The target was a DUF2769 domain-containing protein from Candidatus Bathyarchaeota.

Target sequence: MTTNKINKSLCICPTCPTYNECAKDNEELLYCVSGRSITCITKESGCICPACKIAENLGLTKDYFCVYGTEKKQRGLK

Starting antibody Fv, numbered sequentially along each chain: VH: EVQLVQSGAEVKKPGESLKISCKGSGYSFTDDLIGWVRQMPGKGLEWMGIIDPEDSDTRYSPSFQGQVTISADKSISTAYLQWSSLKASDTAMYYCARFDLYSKSFDFWGQGTLVTVSS VL: DIQMTQSPSSLSASVGDRVTITCRASQSVYKILNWYQQKPGKAPKLLIYAASKLQSGVPSRFSGSGSGTDFTLTISSLQPEDFATYYCQQSLGESYTFGQGTKVEVK

Computed backbone of the complex, before any changes:
């Protein structure tokens, strides 16, 4: 999936309980594609990734991509 | 101050073409998406689609896919909604609105453009 | 598509009343639910986003609550300028859908 603004409009990360003001100020989106938050998100506070249309379309089964990175990273694939 | 200013009311006959406009000011026009919303007389709000004015990429509601064209000209901070052949059932108020990626809401709206299509 | 059903379709109220409007989604939208106000002849105005977050400039008598499928907009003490139609709207999916609206009228 491309990271253009139309695809970003499907992203629900900003409404997630784990998303914080640091992430908003740094305009972070699409953690399931781009990988974990480098500087802003370090702990779990609730996850809505299972509801995300982007994760569904990509067939993803993990969650907390903002904390732990992409599905491939979390599964130890590379 | 963010403003979206739409073109004036239109009275058309079935089969005619039409292009209405929505001009943004008070913010960087290409930073946000523009959505179009239809309101038929006495009815509720219906989302038609969104456009990224930066590259003109679009996403349409299935109900409106192939029925209208959403476009933009970023050099004049303007989005458009157009029909190649109007029907009487296109009679409605049409709003443009700015979509914010972070609130996932339409936070600023144009004043609306009334389109009347009758014989 | 995710369908949004508002209740009631209309209500009559007096200035000072506590007004409650509900919105039900056909499937969970989590907290990805917005409320808009529309007065006759005017564009809609965003009141609440993310189920409960008050938009800048909106009076504190407006509040939103709920998550999942059931949501509520509350006006704690109705003012003359609050007679209007209110819409909920979800933006979880690929299509953004509005409820059918709730008209708040003078009793």
């Amino acid at each position: 999936m491309t990271t253009n603004k139309i695809n970003k409009s499907l992203c629900i990360c900003p409404t997630c309980p784990t998303y914080n003001e640091c992430a908003k100020d740094n305009e972070e989106l699409l953690y399931c594609v781009s990988g974990r938050s480098i500087t802003c998100i370090t702990k779990e506070s609730g996850c809505i990734c299972p509801a995300c249309k982007i994760a569904e379309n990509l067939g993803l089964t993990k969650d907390y991509f903002c904390v732990y990175g992409t599905e491939k990273k979390q599964r130890g694939l590379k | 101050e963010v403003q979206l200013v739409q073109s004036g009311a239109e009275v058309k006959k079935p089969g005619e073409s039409l292009k209405i406009s929505c001009k943004g000011s008070g913010y960087s026009f290409t930073d946000d998406l523009i959505g179009w919303v239809r309101q038929m007389p006495g009815k509720g709000l219906e989302w038609m689609g969104i456009i990224d004015p930066e590259d003109s990429d679009t996403r349409y509601s299935p109900s409106f896919q192939g029925q209208v064209t959403i476009s933009a000209d970023k050099s004049i901070s303007t989005a458009y909604l157009q029909w190649s052949s109007l029907k009487a059932s296109d009679t409605a108020m049409y709003y443009c609105a700015r979509f914010d990626l972070y609130s996932k809401s339409f936070d600023f709206w144009g004043q609306g453009t009334l389109v009347t299509v009758s014989s | 598509d995710i369908q949004m059903t508002q209740s009631p379709s209309s209500l009559s109220a007096s200035v000072g009343d506590r007004v409650t409007i509900t919105c039900r989604a056909s499937q969970s939208v989590y907290k990805i639910l917005n409320w808009y106000q529309q007065k006759p002849g005017k564009a809609p105005k965003l009141l609440i986003y993310a189920a409960s977050k008050l938009q800048s400039g909106v009076p504190s008598r407006f509040s939103g609550s709920g998550s999942g499928t059931d949501f509520t907009l509350t006006i704690s003490s109705l003012q003359p300028e609050d007679f209007a139609t209110y819409y909920c709207q979800q933006s979880l999916g690929e299509s953004y859908t509005f409820g059918q609206g709730t008209k708040v009228e003078v009793k």

All structures and binding effects described here came from computational prediction, not from measurement.

## Variant 1: VH position 59

The first edit was VH Arg59 to Glu, in CDR-H2. The arginine hydrogen-bonded to the target's Ser9 and Ile6 backbone and packed against its Leu10.

The edit was predicted to impair binding, and the starting design remained the current lead. No reliable pose emerged. Glutamate is shorter than arginine and cannot donate hydrogen bonds when charged, so it probably could not sustain these interactions.

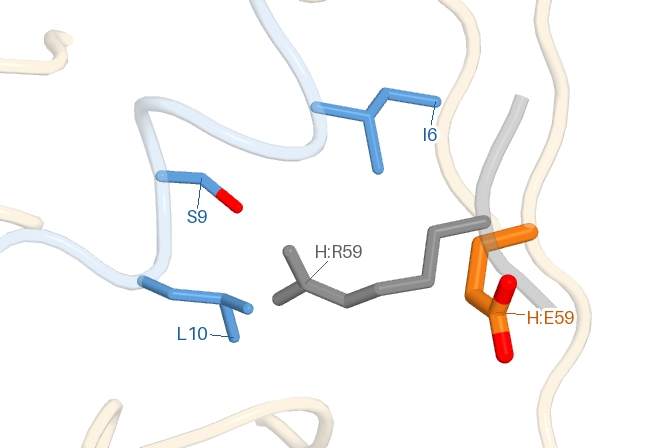
VH Arg59 to Glu, with the old side chain in gray, the new one in orange and target Ile6, Ser9 and Leu10 in blue. Only one of the repeated predictions is pictured each time, with dashes for its possible hydrogen bonds; the discussion ignores those that don't recur across predictions.

## Variant 2: VH position 33

VH Leu33, which rested against target Lys5 from CDR-H1, was changed to Ser.

This variant scored above the starting design and became the current lead. The serine only grazed target Ser9, but its surroundings rearranged. VH Asp52 traded packing on target Lys5 for a salt bridge with Lys8, while VH Asp55 and Asp57 formed hydrogen bonds to target Lys5 and Asn7, respectively. VH Thr30 and Ile50 lost their contacts. The smaller side chain may have let the target's N-terminal segment settle differently.

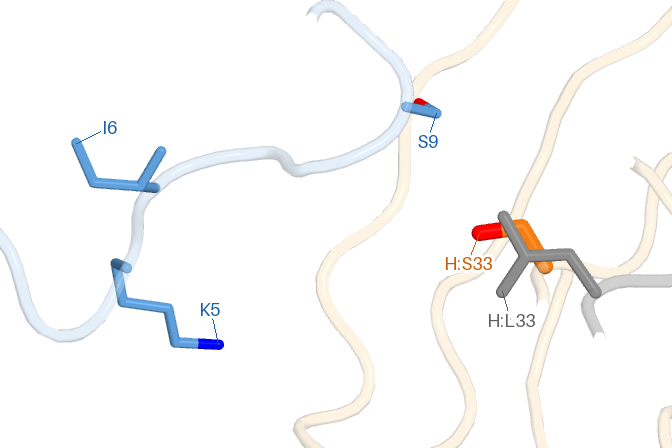
VH Leu33 to Ser, near target Lys5, Ile6 and Ser9.

## Variant 3: VH positions 52 and 57

Two CDR-H2 edits came together, VH Asp52 to Phe and VH Asp57 to Tyr. The first aspartate held the salt bridge to target Lys8, and the second lay against target Asn7 and hydrogen-bonded to it.

The pair was predicted to diminish binding and was dropped. The complex could not be modelled with confidence. Aromatic rings may have been too bulky beside this polar stretch of the target, though neither edit could be blamed individually.

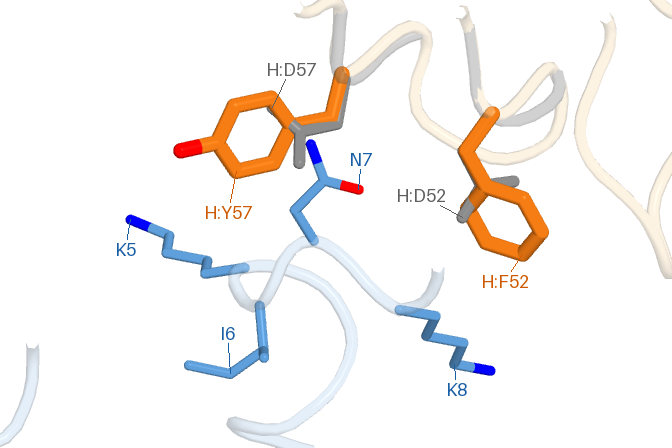
VH Asp52 to Phe and Asp57 to Tyr, beside target Lys5, Ile6, Asn7 and Lys8.

## Variant 4: VH positions 100 and 104

In CDR-H3, VH Asp100 was changed to Tyr and VH Lys104 to His. The aspartate had no stable contact. The lysine hydrogen-bonded to the backbone of target Ser9 and Cys11 and packed against Cys11, Ile12 and Thr15.

Together the edits were predicted to boost binding, and both were carried forward. VH His104 kept the bond to target Cys11 and the packing on Ile12 and Thr15, while VH Tyr100 brushed target Lys24 and Glu27. VL Ala50 came to rest on target Thr15, although the VH Asp52 salt bridge and the VH Asp55 hydrogen bond disappeared. A mostly neutral histidine may be easier to bury here than a lysine, or removing the aspartate may have eased repulsion from target Glu27.

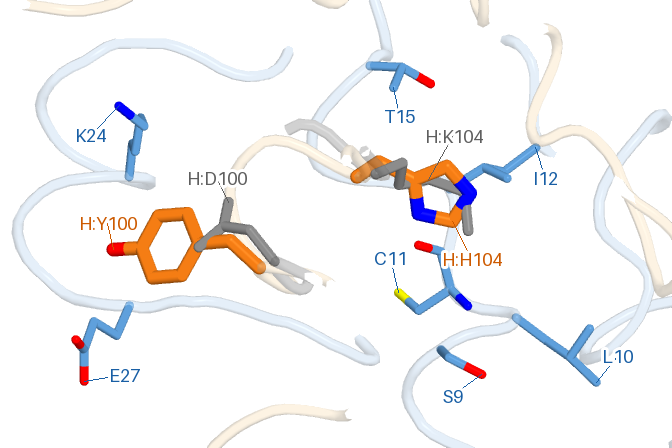
VH Asp100 to Tyr and Lys104 to His, with target Ser9 through Ile12, Thr15, Lys24 and Glu27.

## Variant 5: VH position 57 and VL position 32

This variant combined VH Asp57 to Thr with VL Ile32 to Pro. The aspartate hydrogen-bonded to target Asn7, and the isoleucine, in CDR-L1, packed against target Ile12 and Thr15.

It scored above the current lead and replaced it. The threonine kept only a faint contact with target Asn7, whereas the proline covered the same residues as the isoleucine had. VL Lys31 now reached target Thr15 and Pro17, and VL Leu92 reached target Ala51. Proline's compact, rigid ring may have drawn the light chain closer, although the two edits were not separated.

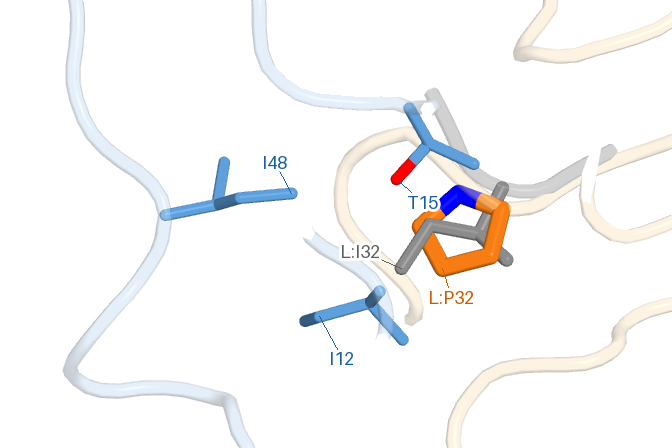
VL Ile32 to Pro, near target Ile12, Thr15 and Ile48.

## Variant 6: VH position 101 and VL position 32

Next came VH Leu101 to Ile and VL Pro32 to Leu. The CDR-H3 leucine lay against target Lys8, Ser9 and Leu29, and the proline against target Ile12 and Thr15.

Binding was predicted to diminish, so neither edit was kept. VH Ile101 touched target Cys11 in place of Lys8, and VL Leu32 retained the proline's partners. VH Arg59 and Tyr102 added some packing, but VL Lys31 left target Thr15 and Pro17, and VL Tyr49 lost a hydrogen bond to target Lys24. Either change in shape could have unseated the light chain.

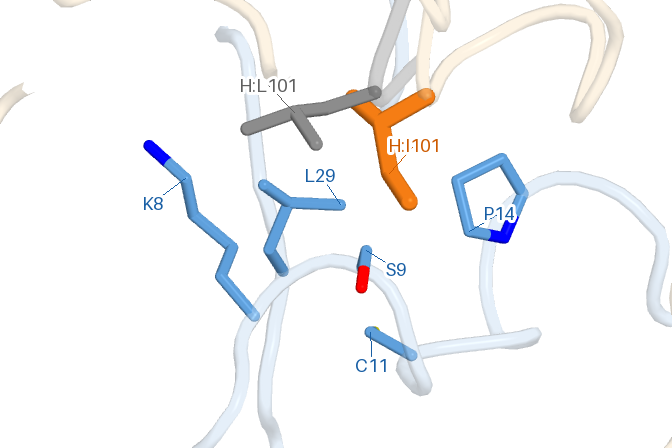
VH Leu101 to Ile, among target Lys8, Ser9, Cys11, Pro14 and Leu29.

## Variant 7: VH position 101 and VL position 31

VH Leu101 to Ile was now paired with VL Lys31 to Arg. The leucine touched target Lys8, Ser9 and Leu29, while the lysine lay along target Thr15, Pro17 and Ile48.

The variant scored below the current lead and was set aside. The arginine preserved the lysine's packing and added a hydrogen bond to the target Thr15 backbone. VH Tyr102 gained contacts with target Lys24 and Glu27, while VH Ile101 lost touch with target Ser9. The contacts did not clearly explain the result. Isoleucine's branching near the backbone may have fitted poorly, but this edit was never tested alone.

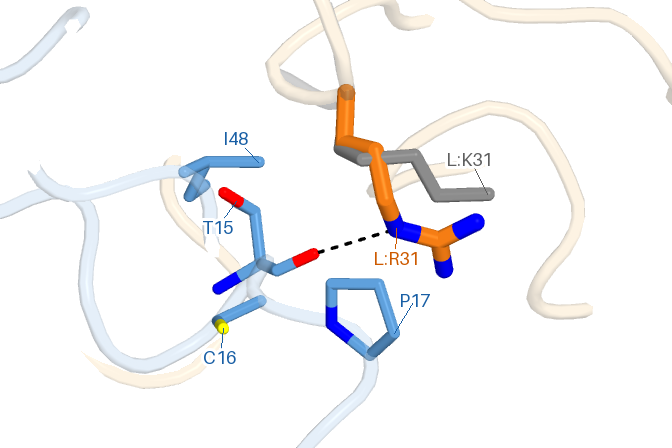
VL Lys31 to Arg, beside target Thr15, Cys16, Pro17 and Ile48.

## Variant 8: VH position 31

VH Asp31 to Ser altered a CDR-H1 residue that had no lasting contact with the target.

Predicted binding was essentially unchanged, and the current lead stood. The serine made no stable contact either, which suggested that the charge at this position mattered little.

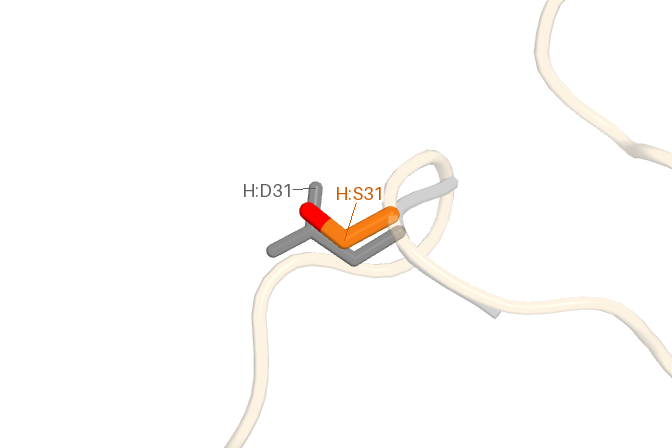
VH Asp31 to Ser, with no target residue near enough to show.

## Variant 9: VL positions 32 and 53

The edits were VL Pro32 to Tyr and VL Lys53 to Leu. The proline packed against target Ile12 and Thr15, and the lysine, in CDR-L2, skimmed target Pro14, Cys16 and Tyr19.

This combination was predicted to impair binding severely and was discarded. It yielded no trustworthy pose. Tyrosine may have been too large for the space the proline occupied, though the loss of the polar lysine could also have contributed.

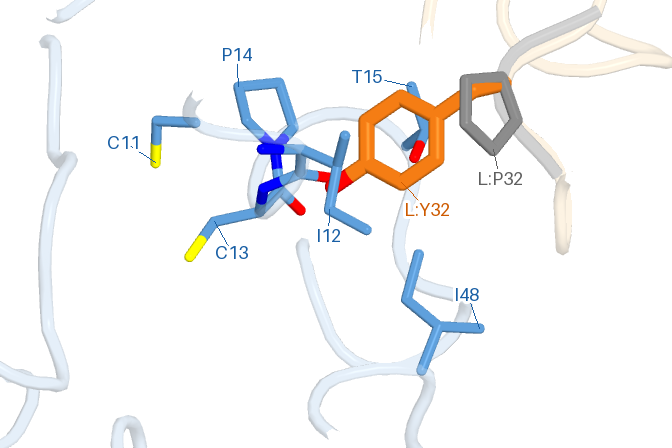
VL Pro32 to Tyr, laid onto the earlier design's pose, with target Cys11 through Thr15 and Ile48.

## Variant 10: VL position 32

Here VL Pro32 to Leu was made alone, replacing the ring that sat against target Ile12 and Thr15.

The variant scored below the current lead, so the proline stayed. Leucine touched the same residues, and VH Tyr102 gained target Lys24. However, VL Lys31 and Ala50 both lost target Thr15, and VL Lys31 also lost Pro17. As variants 6 and 9 had suggested, a larger residue here probably held the neighboring loops away from the target.

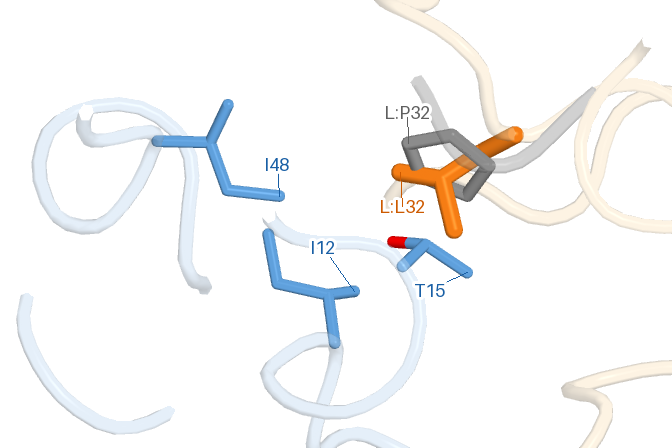
VL Pro32 to Leu, near target Ile12, Thr15 and Ile48.

## Variant 11: VL position 31

VL Lys31 to Gly removed the side chain that lay along target Thr15, Pro17 and Ile48.

The edit was predicted to improve binding, giving a new current lead. Glycine made only glancing contact with target Thr15 and Ile48, and VL Glu94 lost its packing on target Leu10. Contacts alone did not account for the gain. Glycine may have relaxed the backbone next to VL Pro32, or spared the cost of confining a long, charged side chain, a cost the arginine of variant 7 would have shared.

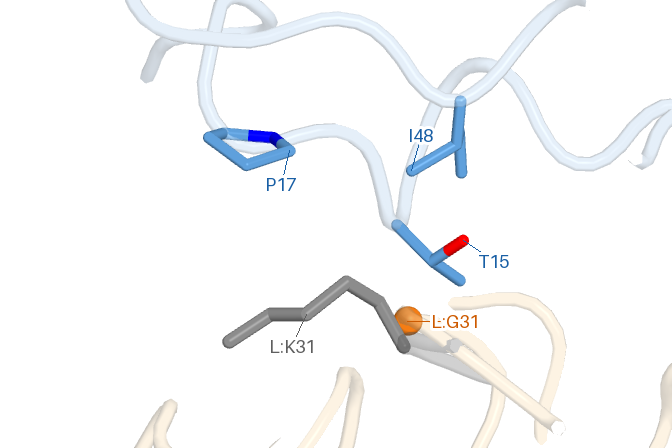
VL Lys31 to Gly, near target Thr15, Pro17 and Ile48.

## Variant 12: VH position 59 and VL position 50

VH Arg59 to Ile was combined with VL Ala50 to Leu. The arginine hydrogen-bonded to target Ser9 and packed on Leu10, and the CDR-L2 alanine touched target Thr15.

The result scored far below the current lead and was not kept. The isoleucine packed against target Asn7 and Leu10 without bonding to Ser9, and the leucine still touched target Thr15. VH Asp52 and Glu54 formed salt bridges to target Lys8, but VH His104, VL Pro32 and VL Glu94 lost packing on target Leu10, Ile12 and Lys53, respectively. Losing the arginine's hydrogen bond was a plausible cause, consistent with variant 1, as was crowding by the leucine.

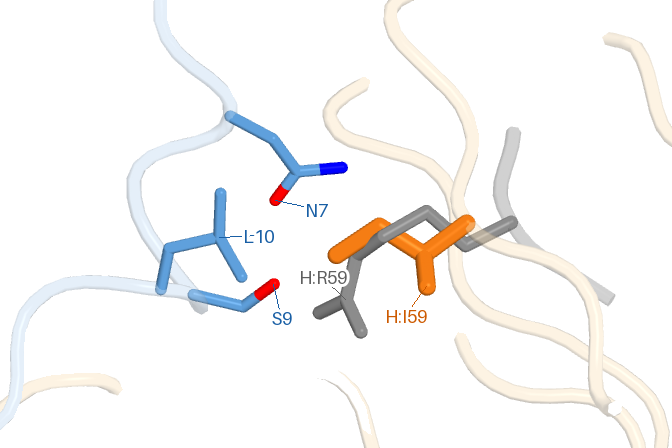
VH Arg59 to Ile, beside target Asn7, Ser9 and Leu10.

## Variant 13: VH position 32

VH Asp32, a CDR-H1 residue without a stable target contact, was changed to Tyr.

The edit was predicted to diminish binding, and the aspartate was retained. Tyrosine did not engage the target either, so the contacts offered no explanation. An indirect effect on loop shape was possible.

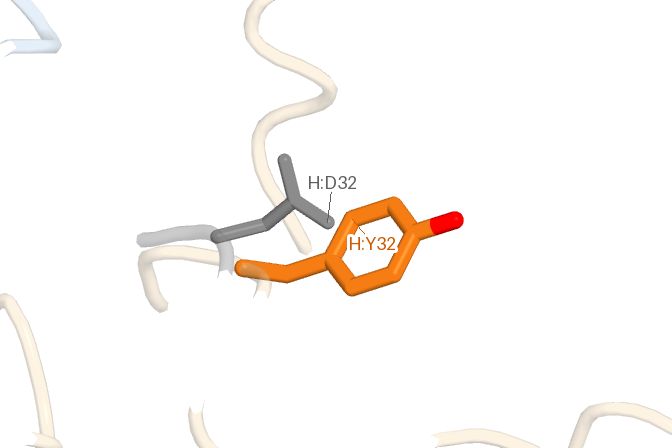
VH Asp32 to Tyr, with no target residue close enough to draw.

## Variant 14: VH position 54

VH Glu54 to Asp shortened a CDR-H2 side chain that made no persistent contact with the target.

The variant scored about level with the current lead, which was kept. Aspartate preserved the charge and likewise stayed clear of the target, so there was probably little to gain or lose.

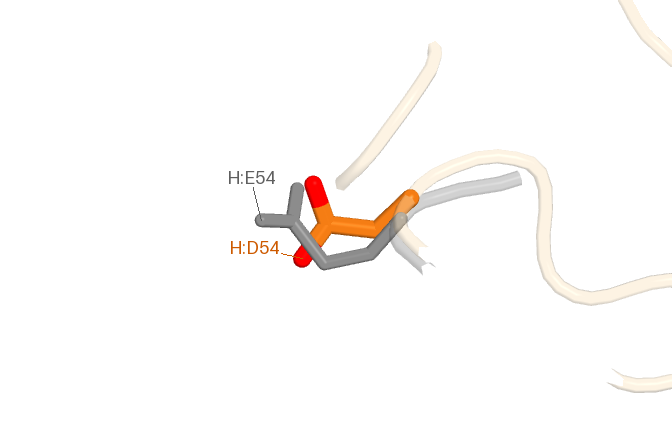
VH Glu54 to Asp, with no target residue within drawing range.

## Variant 15: VL position 96

VL Tyr96, in CDR-L3, hydrogen-bonded to the backbone of target Ser9. It was changed to Ser.

This edit was predicted to impair binding sharply and was dropped. The serine had no stable target contact. VH Arg59 also lost its hold on target Ser9 and Leu10, and VH His104 lost Leu10, although VL Glu94 regained that residue. Serine has a hydroxyl but lacks tyrosine's reach, and the ring probably helped to position its heavy-chain neighbors as well.

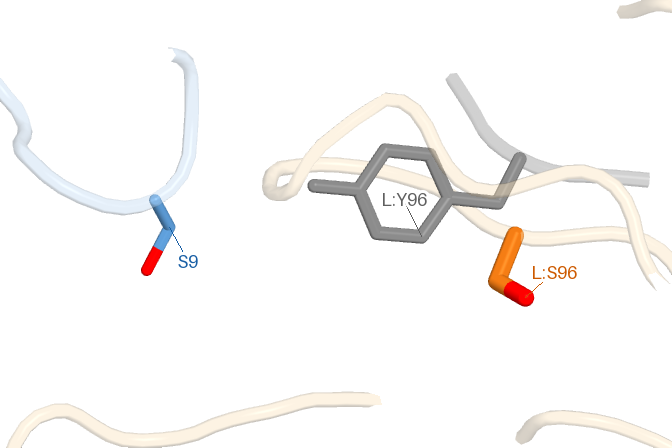
VL Tyr96 to Ser, shown with target Ser9.

## What the predictions favor

The best design was variant 11, which scored far above the start and had a confidently predicted interface. It carried Ser33, Thr57, Tyr100 and His104 in VH, and Gly31 and Pro32 in VL.

Final sequence: VH: EVQLVQSGAEVKKPGESLKISCKGSGYSFTDDSIGWVRQMPGKGLEWMGIIDPEDSTTRYSPSFQGQVTISADKSISTAYLQWSSLKASDTAMYYCARFYLYSHSFDFWGQGTLVTVSS VL: DIQMTQSPSSLSASVGDRVTITCRASQSVYGPLNWYQQKPGKAPKLLIYAASKLQSGVPSRFSGSGSGTDFTLTISSLQPEDFATYYCQQSLGESYTFGQGTKVEVK

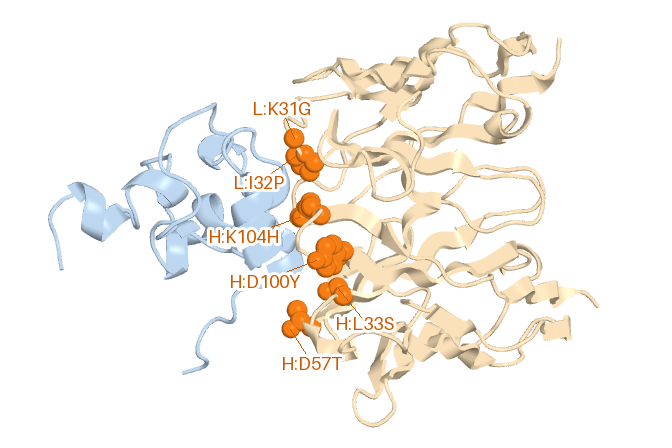
The final complex, with the target in pale blue, the binder in pale orange and side chains that differ from the start as orange spheres.

The predictions favor a binder anchored on the target's helical residues around Ser9 to Thr15. Target Ser9 calls for long hydrogen-bond donors, here VH Arg59 and VL Tyr96. VH His104 suits the adjoining surface, bonding to the target Cys11 backbone while covering Leu10, Ile12 and Thr15. Compact residues, VL Pro32 and Ala50, fit against target Thr15, with glycine preferred to lysine at VL 31 and serine to leucine at VH 33.

Around this core, the models place nonpolar and aromatic side chains: VH Phe99 on target Ser9, VH Leu101 and Tyr102 on target Leu29, and VL Tyr30 and Leu92 on target Ala51 and, respectively, Ile48 and Ile12. At the rim, VL Tyr49 and VL Lys53 hydrogen-bond to target Lys24 and the Tyr19 backbone, and VL Glu94 lies against target Lys53.

The predictions argue against replacing VH Arg59 or VL Tyr96, enlarging VL Pro32 or placing tyrosine at VH 32. Less certainly, since these edits came in pairs, they disfavor aromatic rings at VH 52 and 57, isoleucine at VH 101 and leucine at VL 50 or 53. Salt bridges to target Lys8 appear dispensable and are not expected to make up for a disturbed core.